# Nanobody mutations at an aromatic, basic face of a ribonuclease P protein

A surface that mixes exposed aromatic rings with lysine and arginine poses a double problem: a binder must cover the nonpolar patches without leaving the neighboring charges buried and unpaired. Such a surface was the site here, on the ribonuclease P protein component of an unclassified Candidatus Hydrogenedentes (the sequence may represent one domain). All structures and binding effects described below came from computation rather than measurement.

Target: MTGAASQRYFFPRTARITNKPLFQRVFSQGEKLWGRVFVCYVLVDAACERRLGLVVSRKVGGAVARNRVKRHIREFFRRNQHCMTPGLQLVVVARAPSATLSGTDCADELERLLGKHLRRDA

Starting nanobody: QVQLQESGGGLVQAGGSLRLSCAASGSTFSIDIMGWYRQAPGKQRELLASIGSDGSTNYADSVKDRFTISRDNAKNTVYLQINSLKPEDTAVYYCNSFILLGMDGFDDYWGQGTQVTVSS

Folding the sequences together gives this model.
């Protein structure tokens, strides 16, 4: 039984960017953060819950590779959203090298990219 | 739809400098980010620096003090100034462009590379 453990890391459908207009808004108005394995577009809308959108194309690989990369990004978001700027609309675009990263390496890369958009310990 | 041609590489003494150029042609108005990578024999390709269409720049920590990326939008050209060169900087240097296709993905375009060789 794993239900109790999963509640600390809840990731409901309302935390997902699922439609083209919202993606387009983040792409056009958002800050771009460029990395070796990911490109992130971030837009802050204080009136909204934090949301995650994914762009994981065939450049990453086959269905298994793409699903693995999507899972790593979702795990990162779910585990770290409490440290993210309130109202953050985050789109993560996975580049081809992301296919070979472990979950830990993926999280490290995303944390580095997001920088100021994650709350710092101080 | 984008072609990238690097130039400016060559043989240089340790402590010297080079300016690498990357000329973009084709559908260049859609390029969102351009960047420079290098790859030494037997090593993975390493990201060095990037510049966005908004002029923002990012650098790898390993080169932050010695390398400078810039762009000339009129010429569709991105430059990498590489200073205080060391033998360990010897590599093929690649230009890359990133074009966002929205929800459907992205395109990456790569140049053929330019060799930089640093002699001691």
């Amino acid at each position: 039984m794993t239900g109790a453990a999963s509640q600390r890391y809840f990731f409901p459908r309302t935390a997902r960017i699922t439609n083209k207009p919202l993606f387009q808004r983040v792409f056009s108005q958002g800050e771009k953060l460029w990395g070796r394995v990911f490109v992130c577009y971030v837009l802050v809308d204080a009136a909204c819950e934090r949301r995650l959108g994914l762009v994981v194309s065939r450049k990453v690989g086959g269905a298994v590779a793409r699903n693995r990369v999507k899972r790593h990004i979702r795990e990162f978001f779910r585990r770290n959203q409490h440290c993210m700027t309130p109202g953050l609309q985050l789109v993560v675009v996975a580049r081809a090298p992301s296919a070979t990263l472990s979950g830990t390496d993926c999280a490290d890369e995303l944390e580095r990219l997001l920088g100021k958009h994650l709350r710092r310990d101080a | 739809q984008v072609q990238l041609q690097e130039s400016g590489g060559g043989l240089v003494q340790a402590g010297g400098s080079l300016r690498l150029s990357c000329a973009a042609s084709g559908s260049t108005f859609s390029i969102d980010i351009m960047g420079w990578y290098r790859q030494a024999p037997g090593k993975q390709r390493e990201l060095l620096a990037s510049i966005g269409s908004d002029g923002s720049t990012n650098y790898a920590d390993s080169v932050k003090d010695r390398f400078t990326i810039s762009r000339d939008n009129a010429k569709n050209t991105v430059y990498l100034q590489i200073n205080s060169l060391k033998p360990e900087d010897t590599a093929v240097y690649y230009c890359n462009s990133f074009i966002l296709l929205g929800m459907d993905g992205f395109d990456d375009y790569w140049g053929q590379g330019t060799q930089v060789t640093v002699s001691s």

Residues were numbered sequentially along each chain, not by an antibody scheme. Each round mutated the current lead, initially the starting nanobody, and was compared with it.

## CDR3 and the target's strand face

Round 1 combined Ile33Lys, Leu100Val and Phe106Gln and was strongly disfavored by the calculation. Ile33 had rested on the target's Trp34, Leu100 on its Phe27 and Tyr41, and Phe106 on its Lys59 and Val93 to Arg95. No reliable binding mode emerged, perhaps because several nonpolar contacts were disturbed together.

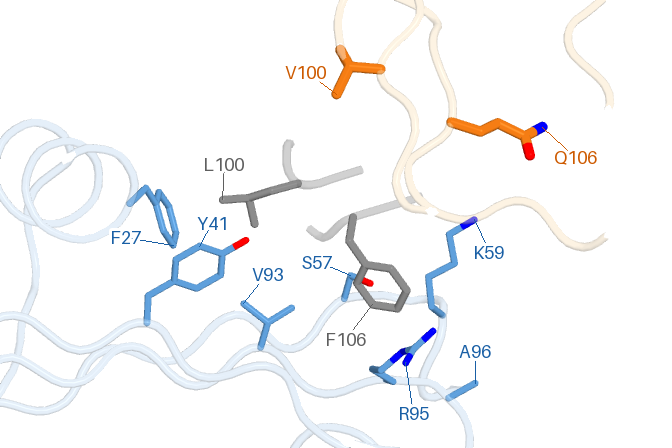
Phe106Gln and Leu100Val on the earlier pose near target Phe27, Tyr41, Lys59 and Arg95, with old side chains gray, new ones orange and target residues blue. Each close-up shows one of several predicted models, with close polar atoms joined by dashes; the text follows the consensus of the predictions, so the two can differ.

In round 2, the calculation weighed heavily against Ile33Val, Phe106Ser and Asp108Tyr. The first two shrank side chains that had touched the target, and the third removed the charge paired with the target's Arg95. The variant could not be placed with confidence, and no single cause could be identified.

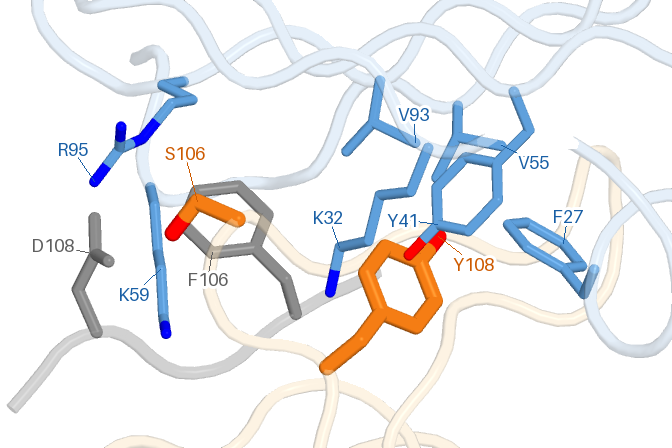
Phe106Ser and Asp108Tyr with target Lys59, Val93 and Arg95.

Ser50Arg, Gly105Val and Phe106Val, in round 3, were also strongly disfavored, leaving the pose uncertain. Ser50 had lain against the target's Trp34, and Gly105 had grazed its Val55 and Ser57. Larger residues may have crowded those spots, while valine offered less reach than Phe106.

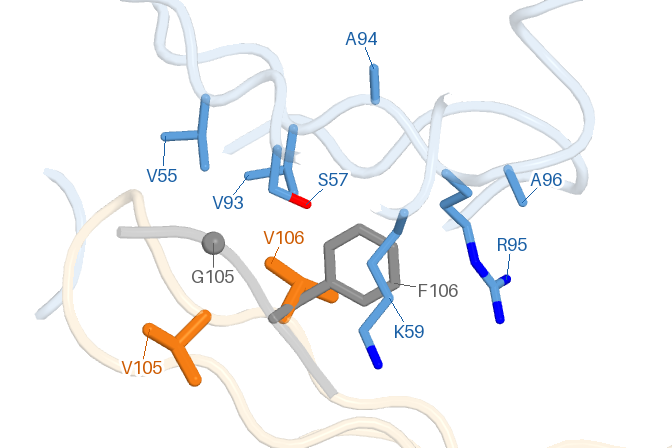
Phe106Val and Gly105Val on the earlier pose, near target Val55, Ser57, Lys59 and Arg95.

Round 4 introduced Phe98Tyr, Gly105Ser and Asp107Ser, a set the calculation disfavored by a wide margin. Phe98 had covered the target's Val39 and Val93, a nonpolar patch that might accept a hydroxyl poorly. Serine also could not replace the Asp107 salt bridge to the target's Lys59. No dependable complex was predicted.

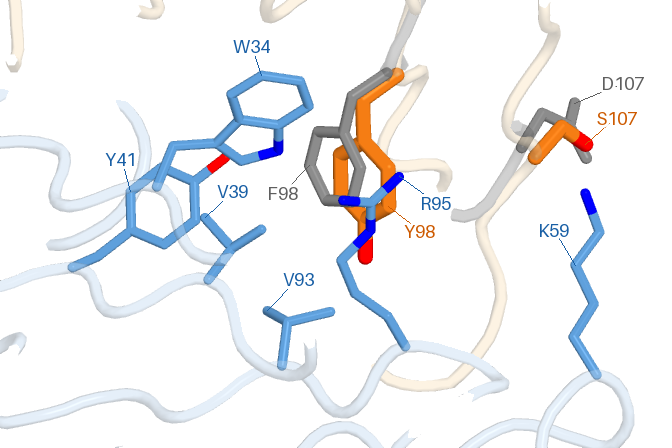
Phe98Tyr and Asp107Ser with target Val39, Lys59 and Val93.

## Polar contacts and glycines around the rim

Round 5 brought Asp32Tyr, Gly35Lys and Gly102Thr and was sharply disfavored, with no settled pose. The binder's Asp32 had formed a salt bridge with the target's Lys32 and a hydrogen bond with its Tyr41. The glycines had only brushed the target, Gly35 at Trp34 and Gly102 at Phe27 and Val55, but may have had little room for side chains.

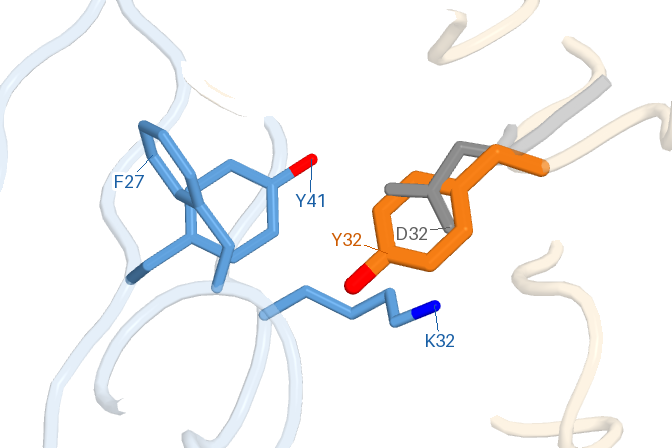
Asp32Tyr on the earlier pose, beside target Phe27, Lys32 and Tyr41.

The calculation strongly disfavored Gly35Asn, Gly105Glu and Asp108Pro in round 6. Proline removed the carboxylate facing the target's Arg95 and, like the loss of glycines, restricted the backbone. Altered loop geometry could explain why no credible pose was found, although a basic site might have been expected to suit glutamate.

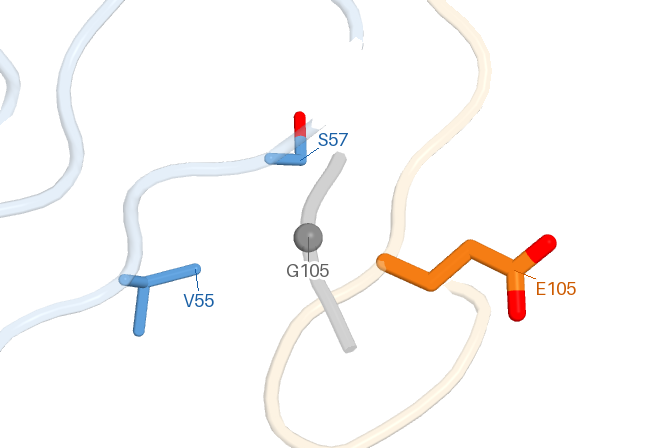
Gly105Glu on the earlier pose, next to target Val55 and Ser57.

Asp54Trp, Asn96Arg and Leu100Val made up round 7 and were heavily disfavored. Asp54 had been marginal to the target's Lys32, whereas Asn96 had hydrogen-bonded to its Arg95, which a second arginine might repel. Valine again shortened the side chain facing the target's Phe27 and Tyr41. The binding mode remained unresolved.

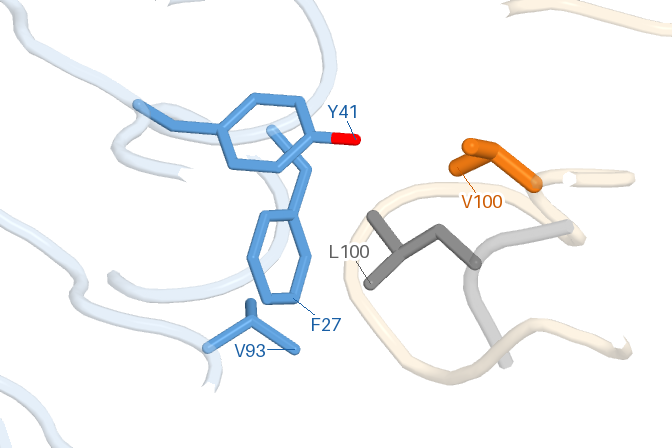
Leu100Val on the earlier pose, with target Phe27, Tyr41 and Val93.

For round 8, with Ser50Asp, Phe98Trp and Leu100Ile, the calculation was again strongly unfavorable and gave no trustworthy pose. The mutations put a charge where Ser50 had met the target's Trp34, enlarged the ring over its Val39 and Val93, and moved the branch point at position 100. Shape may have mattered as much as hydrophobicity.

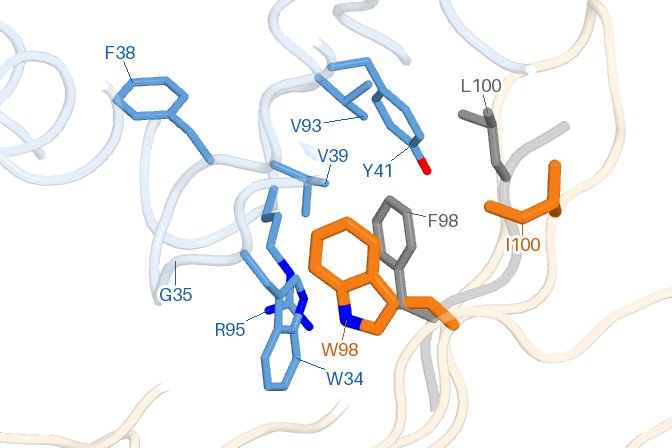
Phe98Trp and Leu100Ile on the earlier pose, near target Trp34, Val39, Tyr41 and Val93.

## CDR3 between the target's Lys59 and Arg95

Round 9 joined Gly52Ser, Asp104Arg and Phe106Tyr and was strongly favored by the calculation, becoming the current lead. Tyr106 kept the ring contact with the target's Lys59 and Arg95 and added a hydrogen bond to its Ala96 backbone, while close contact with Val93 and Ala94 lapsed. Phe98 also left the target's Val93. Ser52 only skimmed the target's Lys32, and Arg104, like the aspartate, stayed peripheral to Val55 and Ser57. The new hydrogen bond was a plausible contributor, but was not isolated.

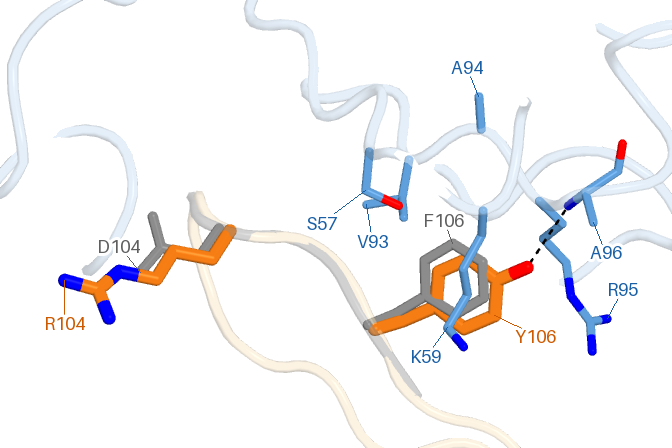
Phe106Tyr and Asp104Arg with target Ser57, Lys59, Arg95 and Ala96.

Round 10 coupled Asp32His and Gly102Arg with the reversion Tyr106Phe and was strongly disfavored. It removed both the acid paired with the target's Lys32 and the hydroxyl available to its Ala96, and added positive charge near a basic surface. The pose became uncertain, which the reversion alone would not explain, since the starting nanobody had docked with Phe106.

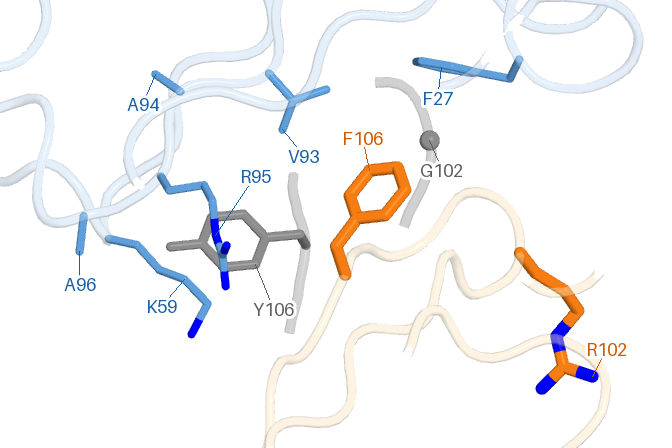
Tyr106Phe and Gly102Arg on the earlier pose, near target Phe27, Lys59, Arg95 and Ala96.

The calculation favored round 11, comprising Ile33Leu, Phe98Met and Tyr106Ala, and this became the current lead. The pose shifted. Leu33 stayed on the target's Trp34, and Asp32, Ser52 and Leu100 joined it there. Flexible Met98 reached the target's Trp34 and Arg95 as well as Val39.

Meanwhile, Ala106 made only glancing contact, Asp32 lost its polar links to the target's Lys32 and Tyr41, and Tyr37 lost its hydrogen bond to the target's Arg95. Fuller coverage of the indole apparently compensated, so a ring at position 106 was not indispensable.

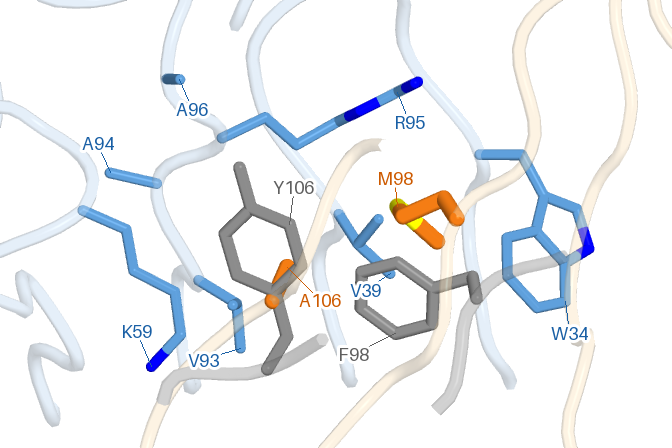
Phe98Met and Tyr106Ala with target Trp34, Val39, Lys59 and Arg95.

Asp54Gly, Ala106Tyr and Asp108Glu were favored in round 12 and were carried forward as the current lead. Tyr106 again lay against the target's Lys59 and Arg95 and bonded to the Ala96 backbone, while its own backbone hydrogen-bonded to Lys59. Glu108 gave up the salt bridge to the target's Arg95, which regained the binder's Tyr37 as a partner and lost Asn96. Position 54 had no stable contact before or after, leaving the tyrosine as the likeliest source of the gain.

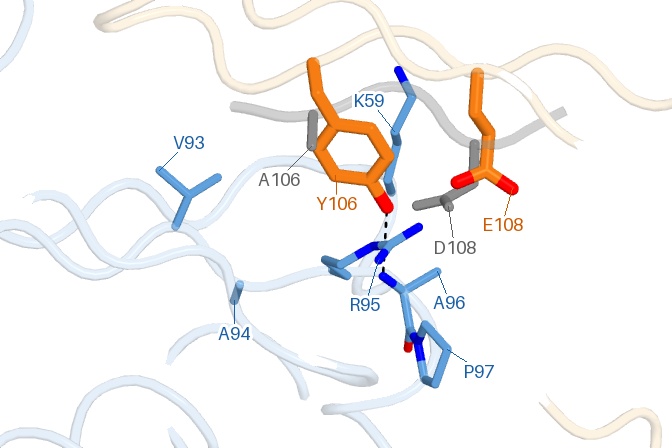
Ala106Tyr and Asp108Glu with target Lys59, Arg95, Ala96 and Pro97.

In round 13, Asn96Gly, Leu100Phe and Tyr106Trp were strongly disfavored, and the complex was no longer well defined. Asn96 had by then only slight contact with the target's Arg95. Phenylalanine may have fitted poorly where Leu100 met the target's Lys32 and Trp34, and tryptophan lacked the hydroxyl that had probably reached Ala96.

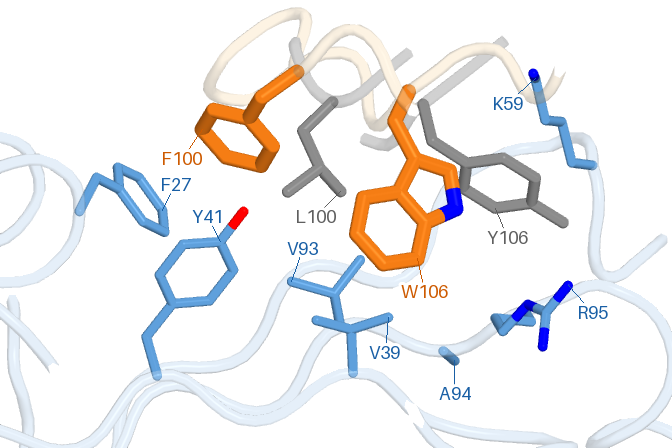
Tyr106Trp and Leu100Phe with target Phe27, Tyr41, Lys59 and Arg95.

## The target's Trp34 and Phe27

Round 14 tested Leu33Pro, Met98Leu and Leu101Tyr, which the calculation strongly disfavored. Pro33 touched the target's Lys32 and Trp34, but Leu98 did not reach Arg95 as methionine had, and position 101 still made no lasting contact. In a shifted pose, Ser50 replaced Ser52 at the target's Trp34, and Leu100 moved from Lys32 and Trp34 to Phe27 and Val93. That rearrangement may have carried the cost.

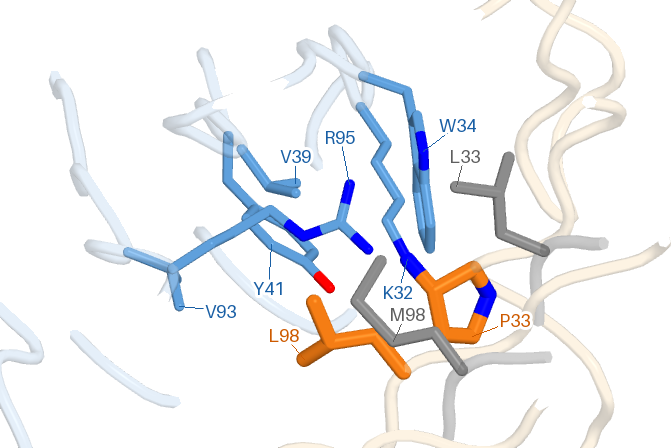
Met98Leu and Leu33Pro with target Lys32, Trp34, Val39 and Arg95.

Asp32Pro, Ser52Ile and Gly102Phe, in round 15, were disfavored by a large margin. Pro32 and Ile52 both retained contact with the target's Trp34, Phe102 settled against its Phe27, and Glu108 gained a salt bridge to its Arg95. These contacts did not explain the result; backbone strain was one possibility.

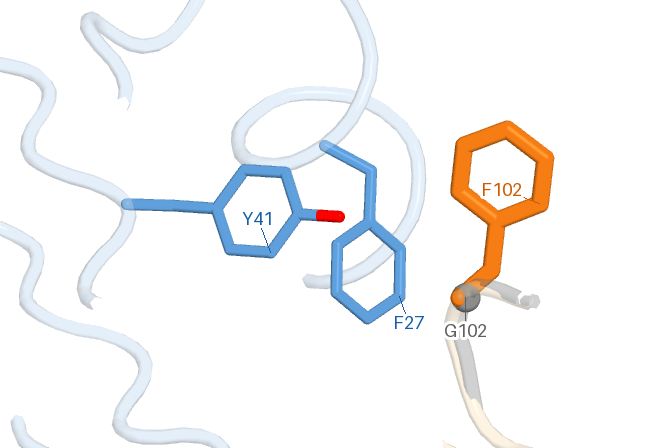
Gly102Phe with target Phe27 and Tyr41.

## What the target asked of a binder

The round 12 design was the best overall, strongly favored over the start and with a confidently predicted interface. It carried Ile33Leu, Gly52Ser, Asp54Gly, Phe98Met, Asp104Arg, Phe106Tyr and Asp108Glu.

Final nanobody: QVQLQESGGGLVQAGGSLRLSCAASGSTFSIDLMGWYRQAPGKQRELLASISSGGSTNYADSVKDRFTISRDNAKNTVYLQINSLKPEDTAVYYCNSMILLGMRGYDEYWGQGTQVTVSS

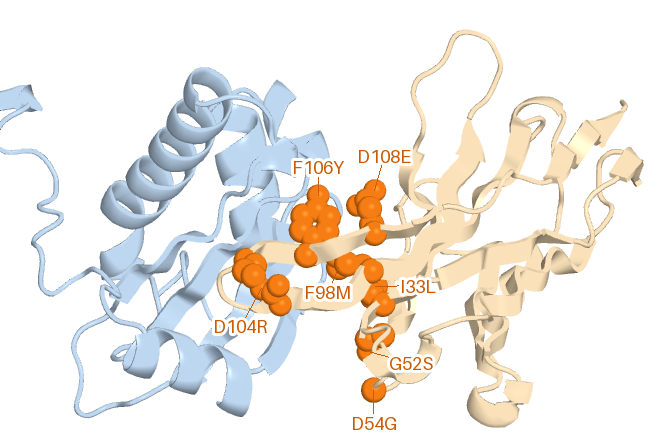
The whole final complex, with the target pale blue, the binder pale orange and side chains that differ from the start as orange spheres.

The predictions favored surrounding the target's Trp34 with aliphatic side chains at binder positions 33, 98 and 100, flanked by Asp32 and Ser52, with Asn58 bonding to the tryptophan's backbone. Flexible methionine suited position 98, spanning the target's Trp34, Val39 and Arg95. Met103 covered the target's Phe23 and Phe27, and framework Leu47 met its Arg36.

At the basic end, the predictions favored tyrosine at 106, offering a ring to the target's Lys59 and Arg95 and a hydrogen bond to its Ala96 backbone. An acid at 107 paired with Lys59, and Tyr37 bonded to Arg95. The original salt bridges from positions 32 and 108 were dispensable.

Because mutations always came in groups, the cautions are provisional. The predictions argued against larger rings at 98 or 106, proline in the contact loops, and replacing Asp32, Ser50, Leu100 or the glycines at 35, 102 and 105.